# Designing a minibinder for an ImmA/IrrE family endopeptidase

The target is an ImmA/IrrE family metallo-endopeptidase from *Schleiferilactobacillus harbinensis*.

Target sequence: MNSDLLDYLLGVAWDNGIGYKLTPMDDDHWLPVYLPTHNLIIINTNWYISQQIPLQLAHEIGHALNGDSEYEYQACFSASSKVENEATRRGLELIIPHVYENIEPCDANYQHFMEALAIPSHYTSMVVGIIDNFFIEREN

Starting binder: MKKYEFDKSKVSEVNASDLSFDQLVAFAAYQLGDLEESVLKELADFAKKHGIKLKVPAMKEVAQ

Folding the sequences together gives this model.
């Protein structure tokens, strides 16, 4: 578990008035959820692929920042709707600048990044696009 | 609000839409503990609306 990344994301939630509860649940396949009425994120710290927890948290923060009140419940890595894809995009836009802030473009390795967080390969073009934009904006 | 006891030795997979609202709130409290009742109710509504499949210990209603 990358505790620095997780702490960073919790700080983002805190700074934006988003409540959170991180707790181990009996079912290690119980998915995260965002509850819009209470502006509250619930994360299962017993999730069976622990490397995915940072993106799970970032995805739910994405729902909160996007103002989503009606969205599909599904694994955050199942890109089946525009709302879910935009929540994932918003979450990656939080993660990538933090992870890459001290990395030069010649040292960037998106495959290593995706493997470390267990990000499904169908997000490759989204990840690469966000990394490329980060380096473009950093030069300006 | 009805109260339930849970038997962890008898777990089955059920669809949240097949459980009563009181059963869902009780299960949410069992899983998450000390959240406020309004939060547990929102979670129960969410689970029922989306037809979430849950692994639920057998529930026995308790007399009050």
């Amino acid at each position: 578990m990358n505790s620095d990344l997780l702490d960073y994301l919790l700080g983002v939630a805190w700074d934006n008035g988003i409540g959170y509860k991180l707790t181990p649940m009996d079912d290690d396949h119980w998915l995260p959820v965002y509850l819009p009425t209470h502006n509250l994120i619930i994360i299962n710290t017993n999730w069976y692929i622990s490397q995915q927890i940072p993106l799970q948290l970032a995805h739910e923060i994405g729902h909160a920042l996007n103002g989503d009140s009606e969205y599909e419940y599904q694994a955050c890595f199942s890109a089946s709707s525009k709302v879910e894809n935009e929540a994932t995009r918003r979450g990656l836009e939080l993660i990538i600048p933090h992870v890459y802030e001290n990395i030069e473009p010649c040292d960037a390795n998106y495959q290593h990044f995706m493997e470390a967080l267990a990000i499904p390969s169908h997000y490759t073009s989204m990840v690469v696009g966000i990394i490329d934009n980060f380096f473009i904006e950093r030069e300006n | 609000m009805k109260k339930y006891e849970f038997d962890k030795s008898k777990v089955s997979e059920v669809n949240a839409s097949d459980l009563s609202f009181d059963q869902l709130v009780a299960f949410a409290a069992y899983q998450l503990g000390d959240l406020e009742e309004s939060v547990l109710k929102e979670l129960a509504d969410f689970a029922k609306k989306h037809g979430i499949k849950l692994k639920v210990p057998a529930m026995k209603e308790v007399a009050q």

Every structure and binding effect here is a computer model's presumably reasonable estimate, and none has been measured.

## The binder's second helix and the loop before it

What does L43Q do to the starting template, whose second helix rests Leu43 against the target's Leu35? This candidate scores far below the template, and no reliable bound structure emerges. A polar amide probably makes a poor partner for the target's hydrophobic side chain.

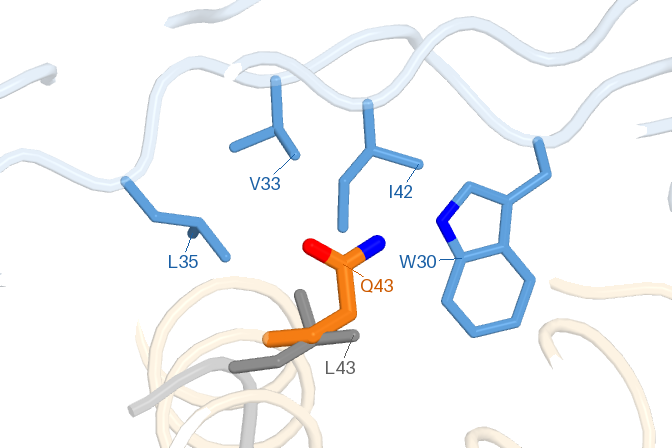
L43Q near target Trp30, Val33, Leu35 and Ile42, with the old side chain gray, the new one orange and target residues blue. Throughout, dashed lines are the polar contacts of just the one model drawn; some don't hold up in repeat predictions, and the text doesn't count them.

How does L43K fare in place of the same leucine contact? It is predicted to weaken binding greatly, and the binder's placement becomes uncertain. Lysine has a hydrocarbon stem, but burying its charged tip is likely costly.

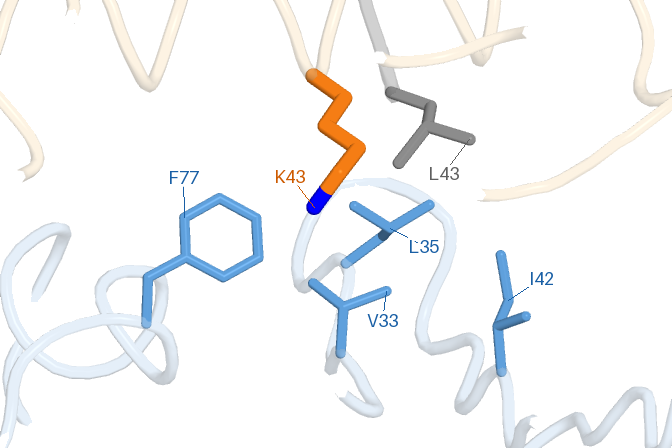
L43K with target Val33, Leu35, Ile42 and Phe77.

What about S38Y, at a second-helix serine that hydrogen-bonds to the target's His38? The predicted effect is strongly negative. No convincing complex forms, perhaps because tyrosine needs much more room than serine.

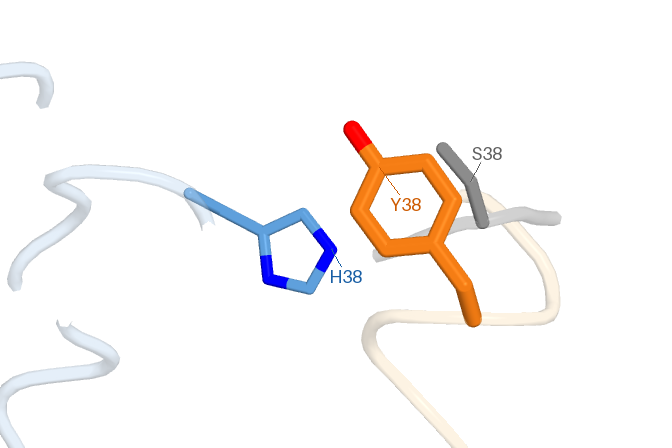
S38Y beside target His38.

What follows from L35F, where the binder's own Leu35 reaches from a loop to the target's Lys21? The candidate scores about level with the template and is not kept. Phenylalanine preserves that contact. Elsewhere, binder His50 gains a hydrogen bond to the backbone of target Tyr71, while binder Asp34 loses its salt bridge to Lys21, changes that may offset each other.

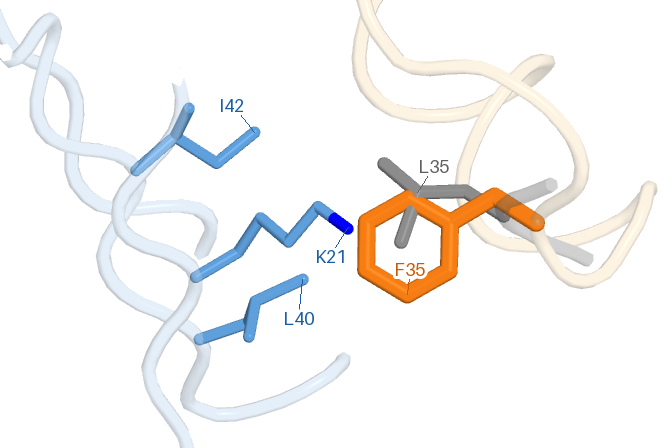
L35F with target Lys21, Leu40 and Ile42.

How does S38M compare with the serine and its hydrogen bond to target His38? It scores far below the template, with no dependable binding arrangement. Methionine is flexible but long and nonpolar, so this result and the tyrosine both suggest a site suited to small polar residues.

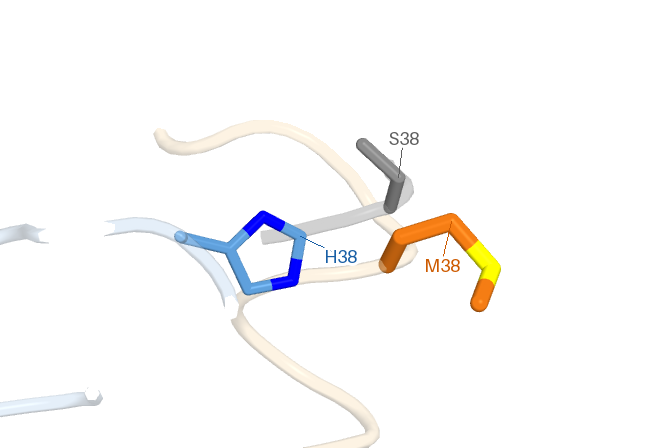
S38M beside target His38.

What happens with V39Q, one position along, where valine lies against the target's His38 and Leu40? The mutation is predicted to strengthen binding, and this candidate becomes the template. Glutamine keeps both partners, while binder Leu32 and Asp34 gain packing against target Lys21. The longer side chain may let the neighboring loop settle more closely, though no new hydrogen bond explains the gain.

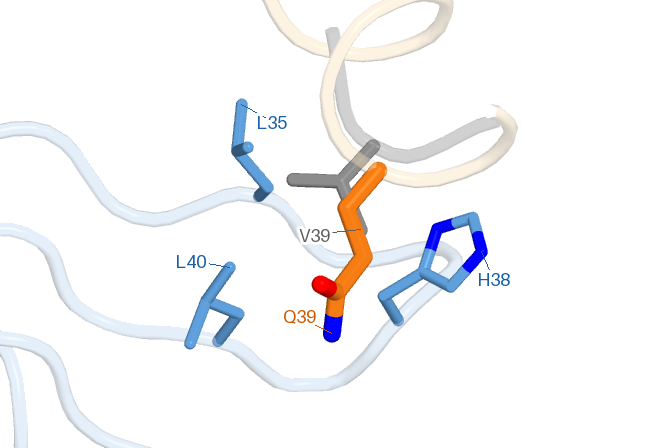
V39Q with target Leu35, His38 and Leu40.

## Around the target's tyrosines and Lys21

Where does H50W lead, given that His50, at the end of the binder's second helix, leans on target Tyr73? The predicted effect is roughly neutral, so histidine stays. Tryptophan reaches Tyr71 as well as Tyr73, but extra contact at this end of the interface seems to count for little.

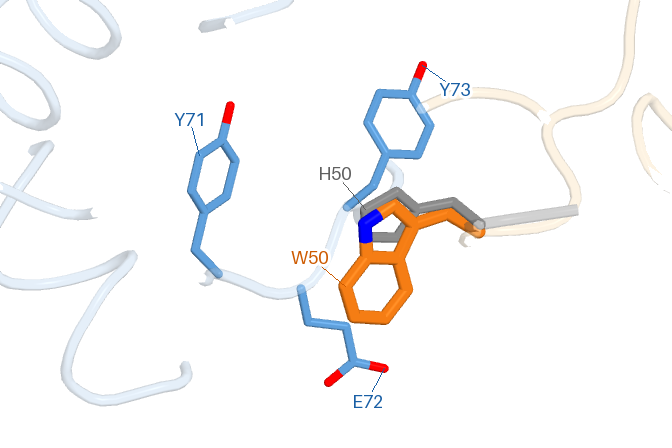
H50W with target Tyr71, Glu72 and Tyr73.

And L35W, with the binder's loop leucine now touching target Lys21 and Leu40? This candidate falls far below the template. Tryptophan contacts Lys21 and Ile42 instead. In the binder's first helix, Phe27 leaves target Trp30, and Gln31 trades its hydrogen bonds to target Asp26 for contact with Met25. Since phenylalanine is tolerated here, the larger double ring may exceed the available space.

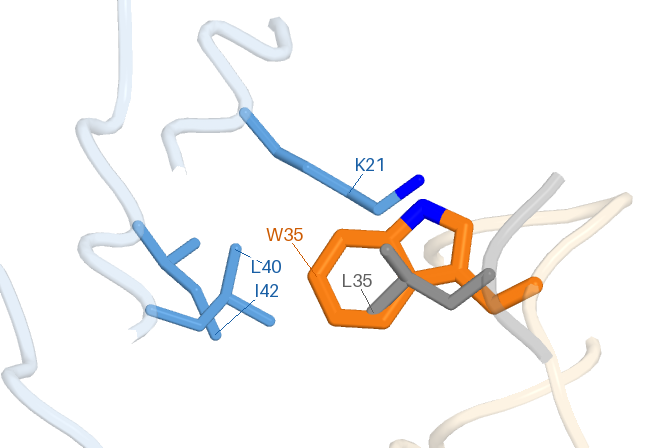
L35W with target Lys21, Leu40 and Ile42.

What comes of F46I, at a second-helix phenylalanine that spans the target's Val33, Leu35, Tyr71 and Tyr73? The predicted effect is positive, and the mutation joins V39Q in the template. Of those partners, isoleucine keeps only Leu35. Binder Leu35 also loses target Leu40, and binder Leu43 loses target Ile42. These losses do not explain the improvement, but a smaller hydrophobic residue may seat the helix more comfortably.

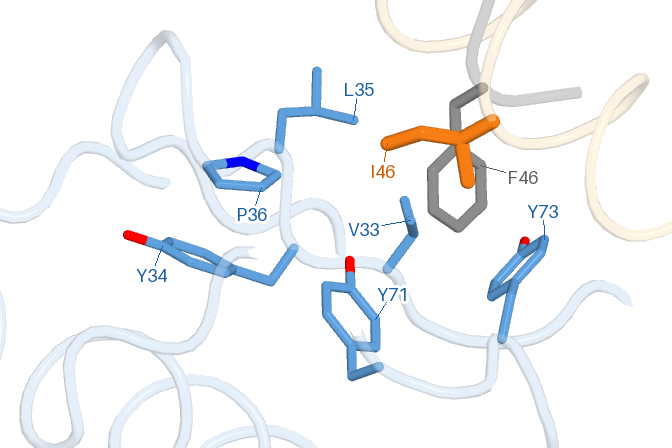
F46I with target Val33, Tyr34, Leu35, Pro36, Tyr71 and Tyr73.

## The two helices facing the target's Trp30 and Leu35

What is the effect of F27Y, where the binder's first helix sets a phenylalanine against target Trp30? It is predicted to weaken binding and is dropped. Tyrosine still meets Trp30, so the contacts offer no clear cause. Its hydroxyl may give up water without finding a partner.

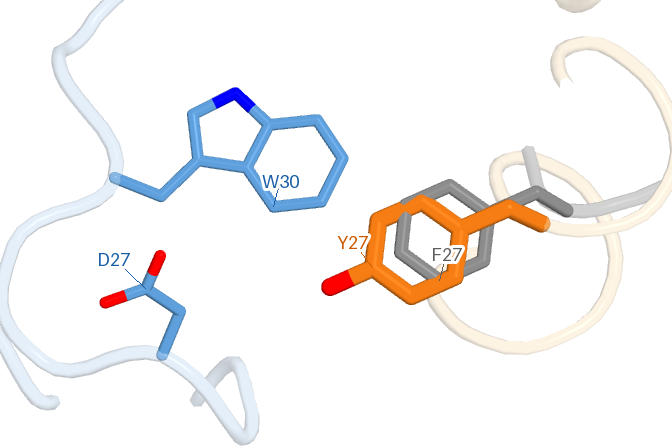
F27Y with target Asp27 and Trp30.

How does E42F turn out? The binder's Glu42, in the second helix, touches target Leu35 and Thr37 and hydrogen-bonds to both the backbone and side chains of Thr37 and His38. The candidate scores far below the template and has no trustworthy docked position. Phenylalanine cannot make those bonds, which probably anchor the helix to the target.

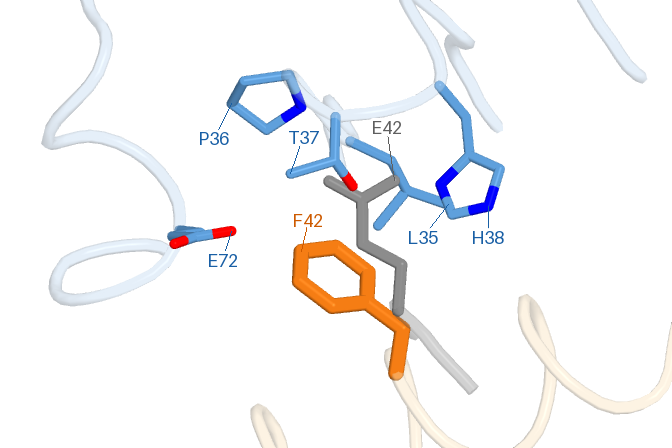
E42F with target Leu35, Pro36, Thr37, His38 and Glu72.

What about L43F, with the binder's leucine now nestled against target Val33 and Leu35? The predicted effect is negative, though milder than with glutamine or lysine. The ring keeps both partners and adds target Trp30, while binder Tyr30 gains a hydrogen bond to target Asp26. Binder Leu32 swaps its packing on target Lys21 for a backbone hydrogen bond. The site appears to need hydrophobicity and to fit leucine's shape better than a ring.

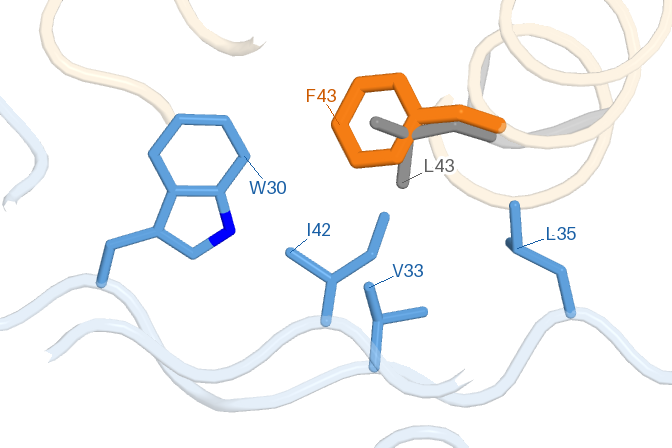
L43F with target Trp30, Val33, Leu35 and Ile42.

What does A47Y do at a second-helix alanine that has no consistent contact with the target? This candidate scores above the template and replaces it. Tyrosine hydrogen-bonds to target Trp30 and packs against Tyr73, while binder Ile46 gains target Val33. Binder Phe27 loses Trp30, and binder Gln31 gives up its hydrogen bonds to target Asp26 while picking up Met25. Bridging two aromatic residues from a previously idle position plausibly outweighs those losses.

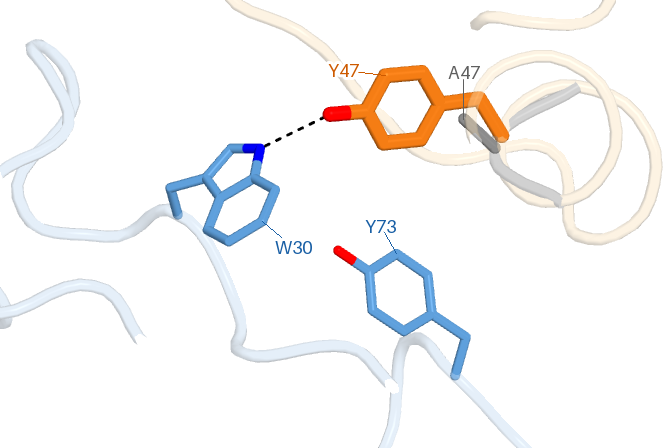
A47Y with target Trp30 and Tyr73.

What follows from Q31W, now that this first-helix glutamine rests on target Met25? Binding is predicted to weaken sharply. Tryptophan touches both Met25 and Asp26, and binder Leu35 picks up target Lys21, but binder Tyr47 loses target Tyr73. The bulky ring may tilt the binder away from a more useful contact.

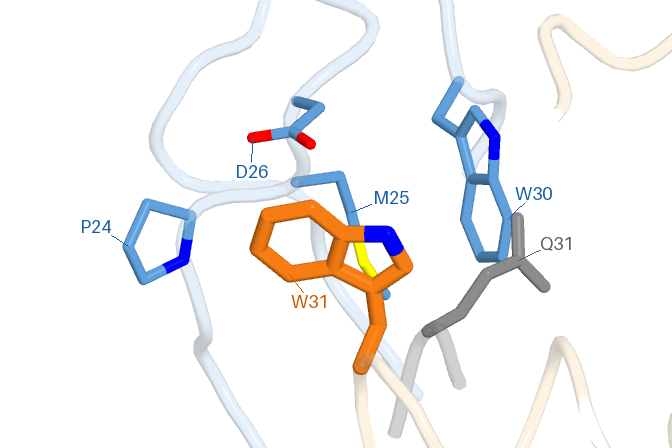
Q31W with target Pro24, Met25, Asp26 and Trp30.

## Near the target's Asp27, His38 and Tyr73

How does K55R fare, where a lysine on the binder's third strand packs against target Asp27 and forms a salt bridge with it? The candidate scores much the same as the template, which keeps its lysine. Arginine retains the positive charge but only grazes Asp27, suggesting that this particular salt bridge contributes little.

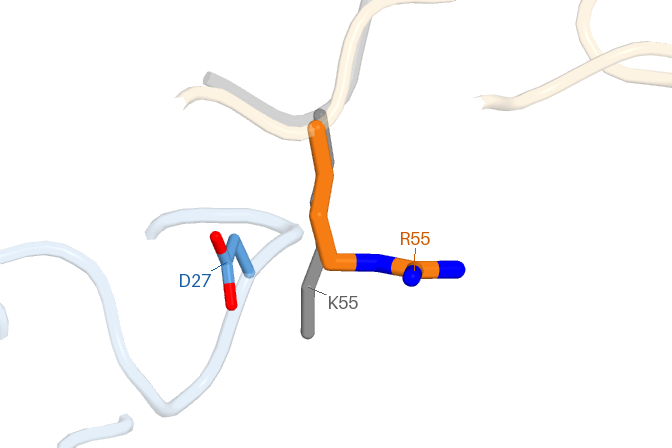
K55R beside target Asp27.

And S38N, at the binder serine that still hydrogen-bonds to target His38? The predicted effect is about neutral, and serine stays. Asparagine makes scant contact with His38, so the hydrogen bond looks dispensable. The penalties for tyrosine and methionine more likely reflect their size or greasiness.

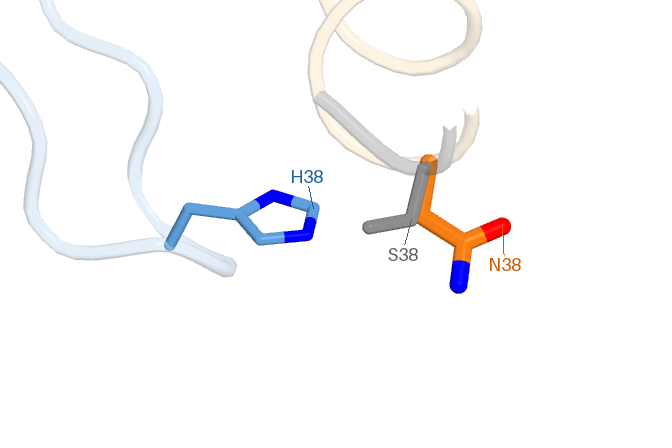
S38N beside target His38.

What does H50N change, with the binder's histidine now lying against target Glu72 and Tyr73? Predicted binding is essentially unchanged, and the template stands. Asparagine packs on Tyr73 and hydrogen-bonds to its backbone, while binder Ile46 loses target Leu35. Together with the tryptophan result, this points to a permissive position.

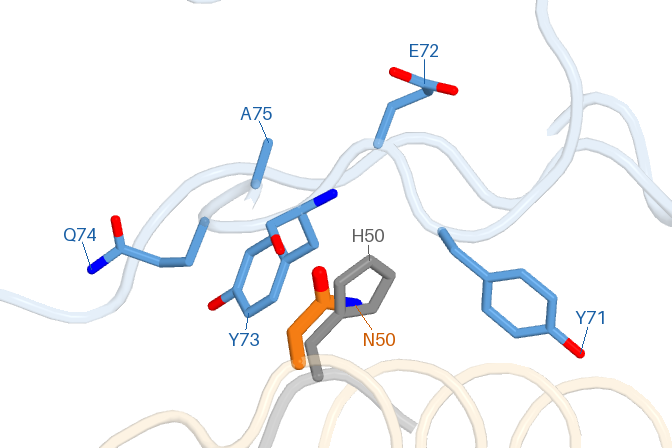
H50N with target Tyr71, Glu72, Tyr73, Gln74 and Ala75.

## The interface as a whole

Which design comes out best? V39Q/F46I/A47Y scores far above the starting binder, and its interface is modelled with confidence.

Final binder: MKKYEFDKSKVSEVNASDLSFDQLVAFAAYQLGDLEESQLKELADIYKKHGIKLKVPAMKEVAQ

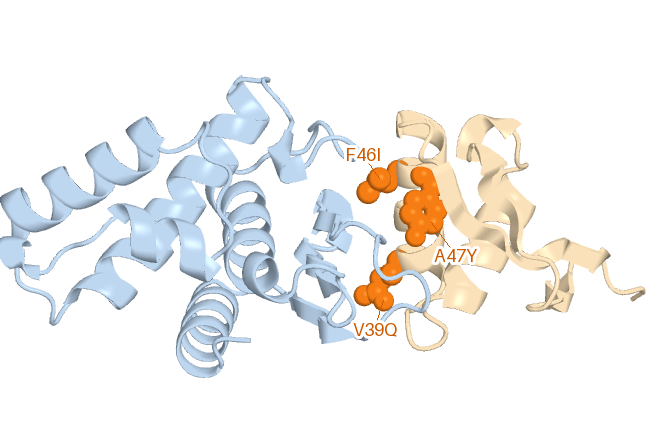
The final complex, with the target pale blue, the binder pale orange and the side chains that differ from the start as orange spheres.

What does this target want from a binder? The predictions favor an interface carried by the binder's second helix. Glu42 supplies hydrogen bonds to the target's Thr37 and His38, while Leu43 and Ile46 cover the target's Val33 and Leu35 with medium-sized aliphatic side chains. Binder Tyr47 links target Trp30 and Tyr73 through its hydroxyl and ring. Near target His38, glutamine is preferred to valine at binder position 39, and position 38 suits a small polar residue.

The binder's loop adds Leu32 against target Lys21, Met25 and Ile42, and Asp34 pairs with Lys21. Binder Lys49 forms another salt bridge with target Glu70, although none of these three positions is tested directly. Binder positions 50 and 55 tolerate the substitutions tried.

The predictions argue against glutamine or lysine at binder position 43, phenylalanine at 42, 43 or 46, tyrosine or methionine at 38, tryptophan at 31 or 35, and tyrosine at 27. Overall, they favor a side chain that fits its site over one that simply touches more of the target.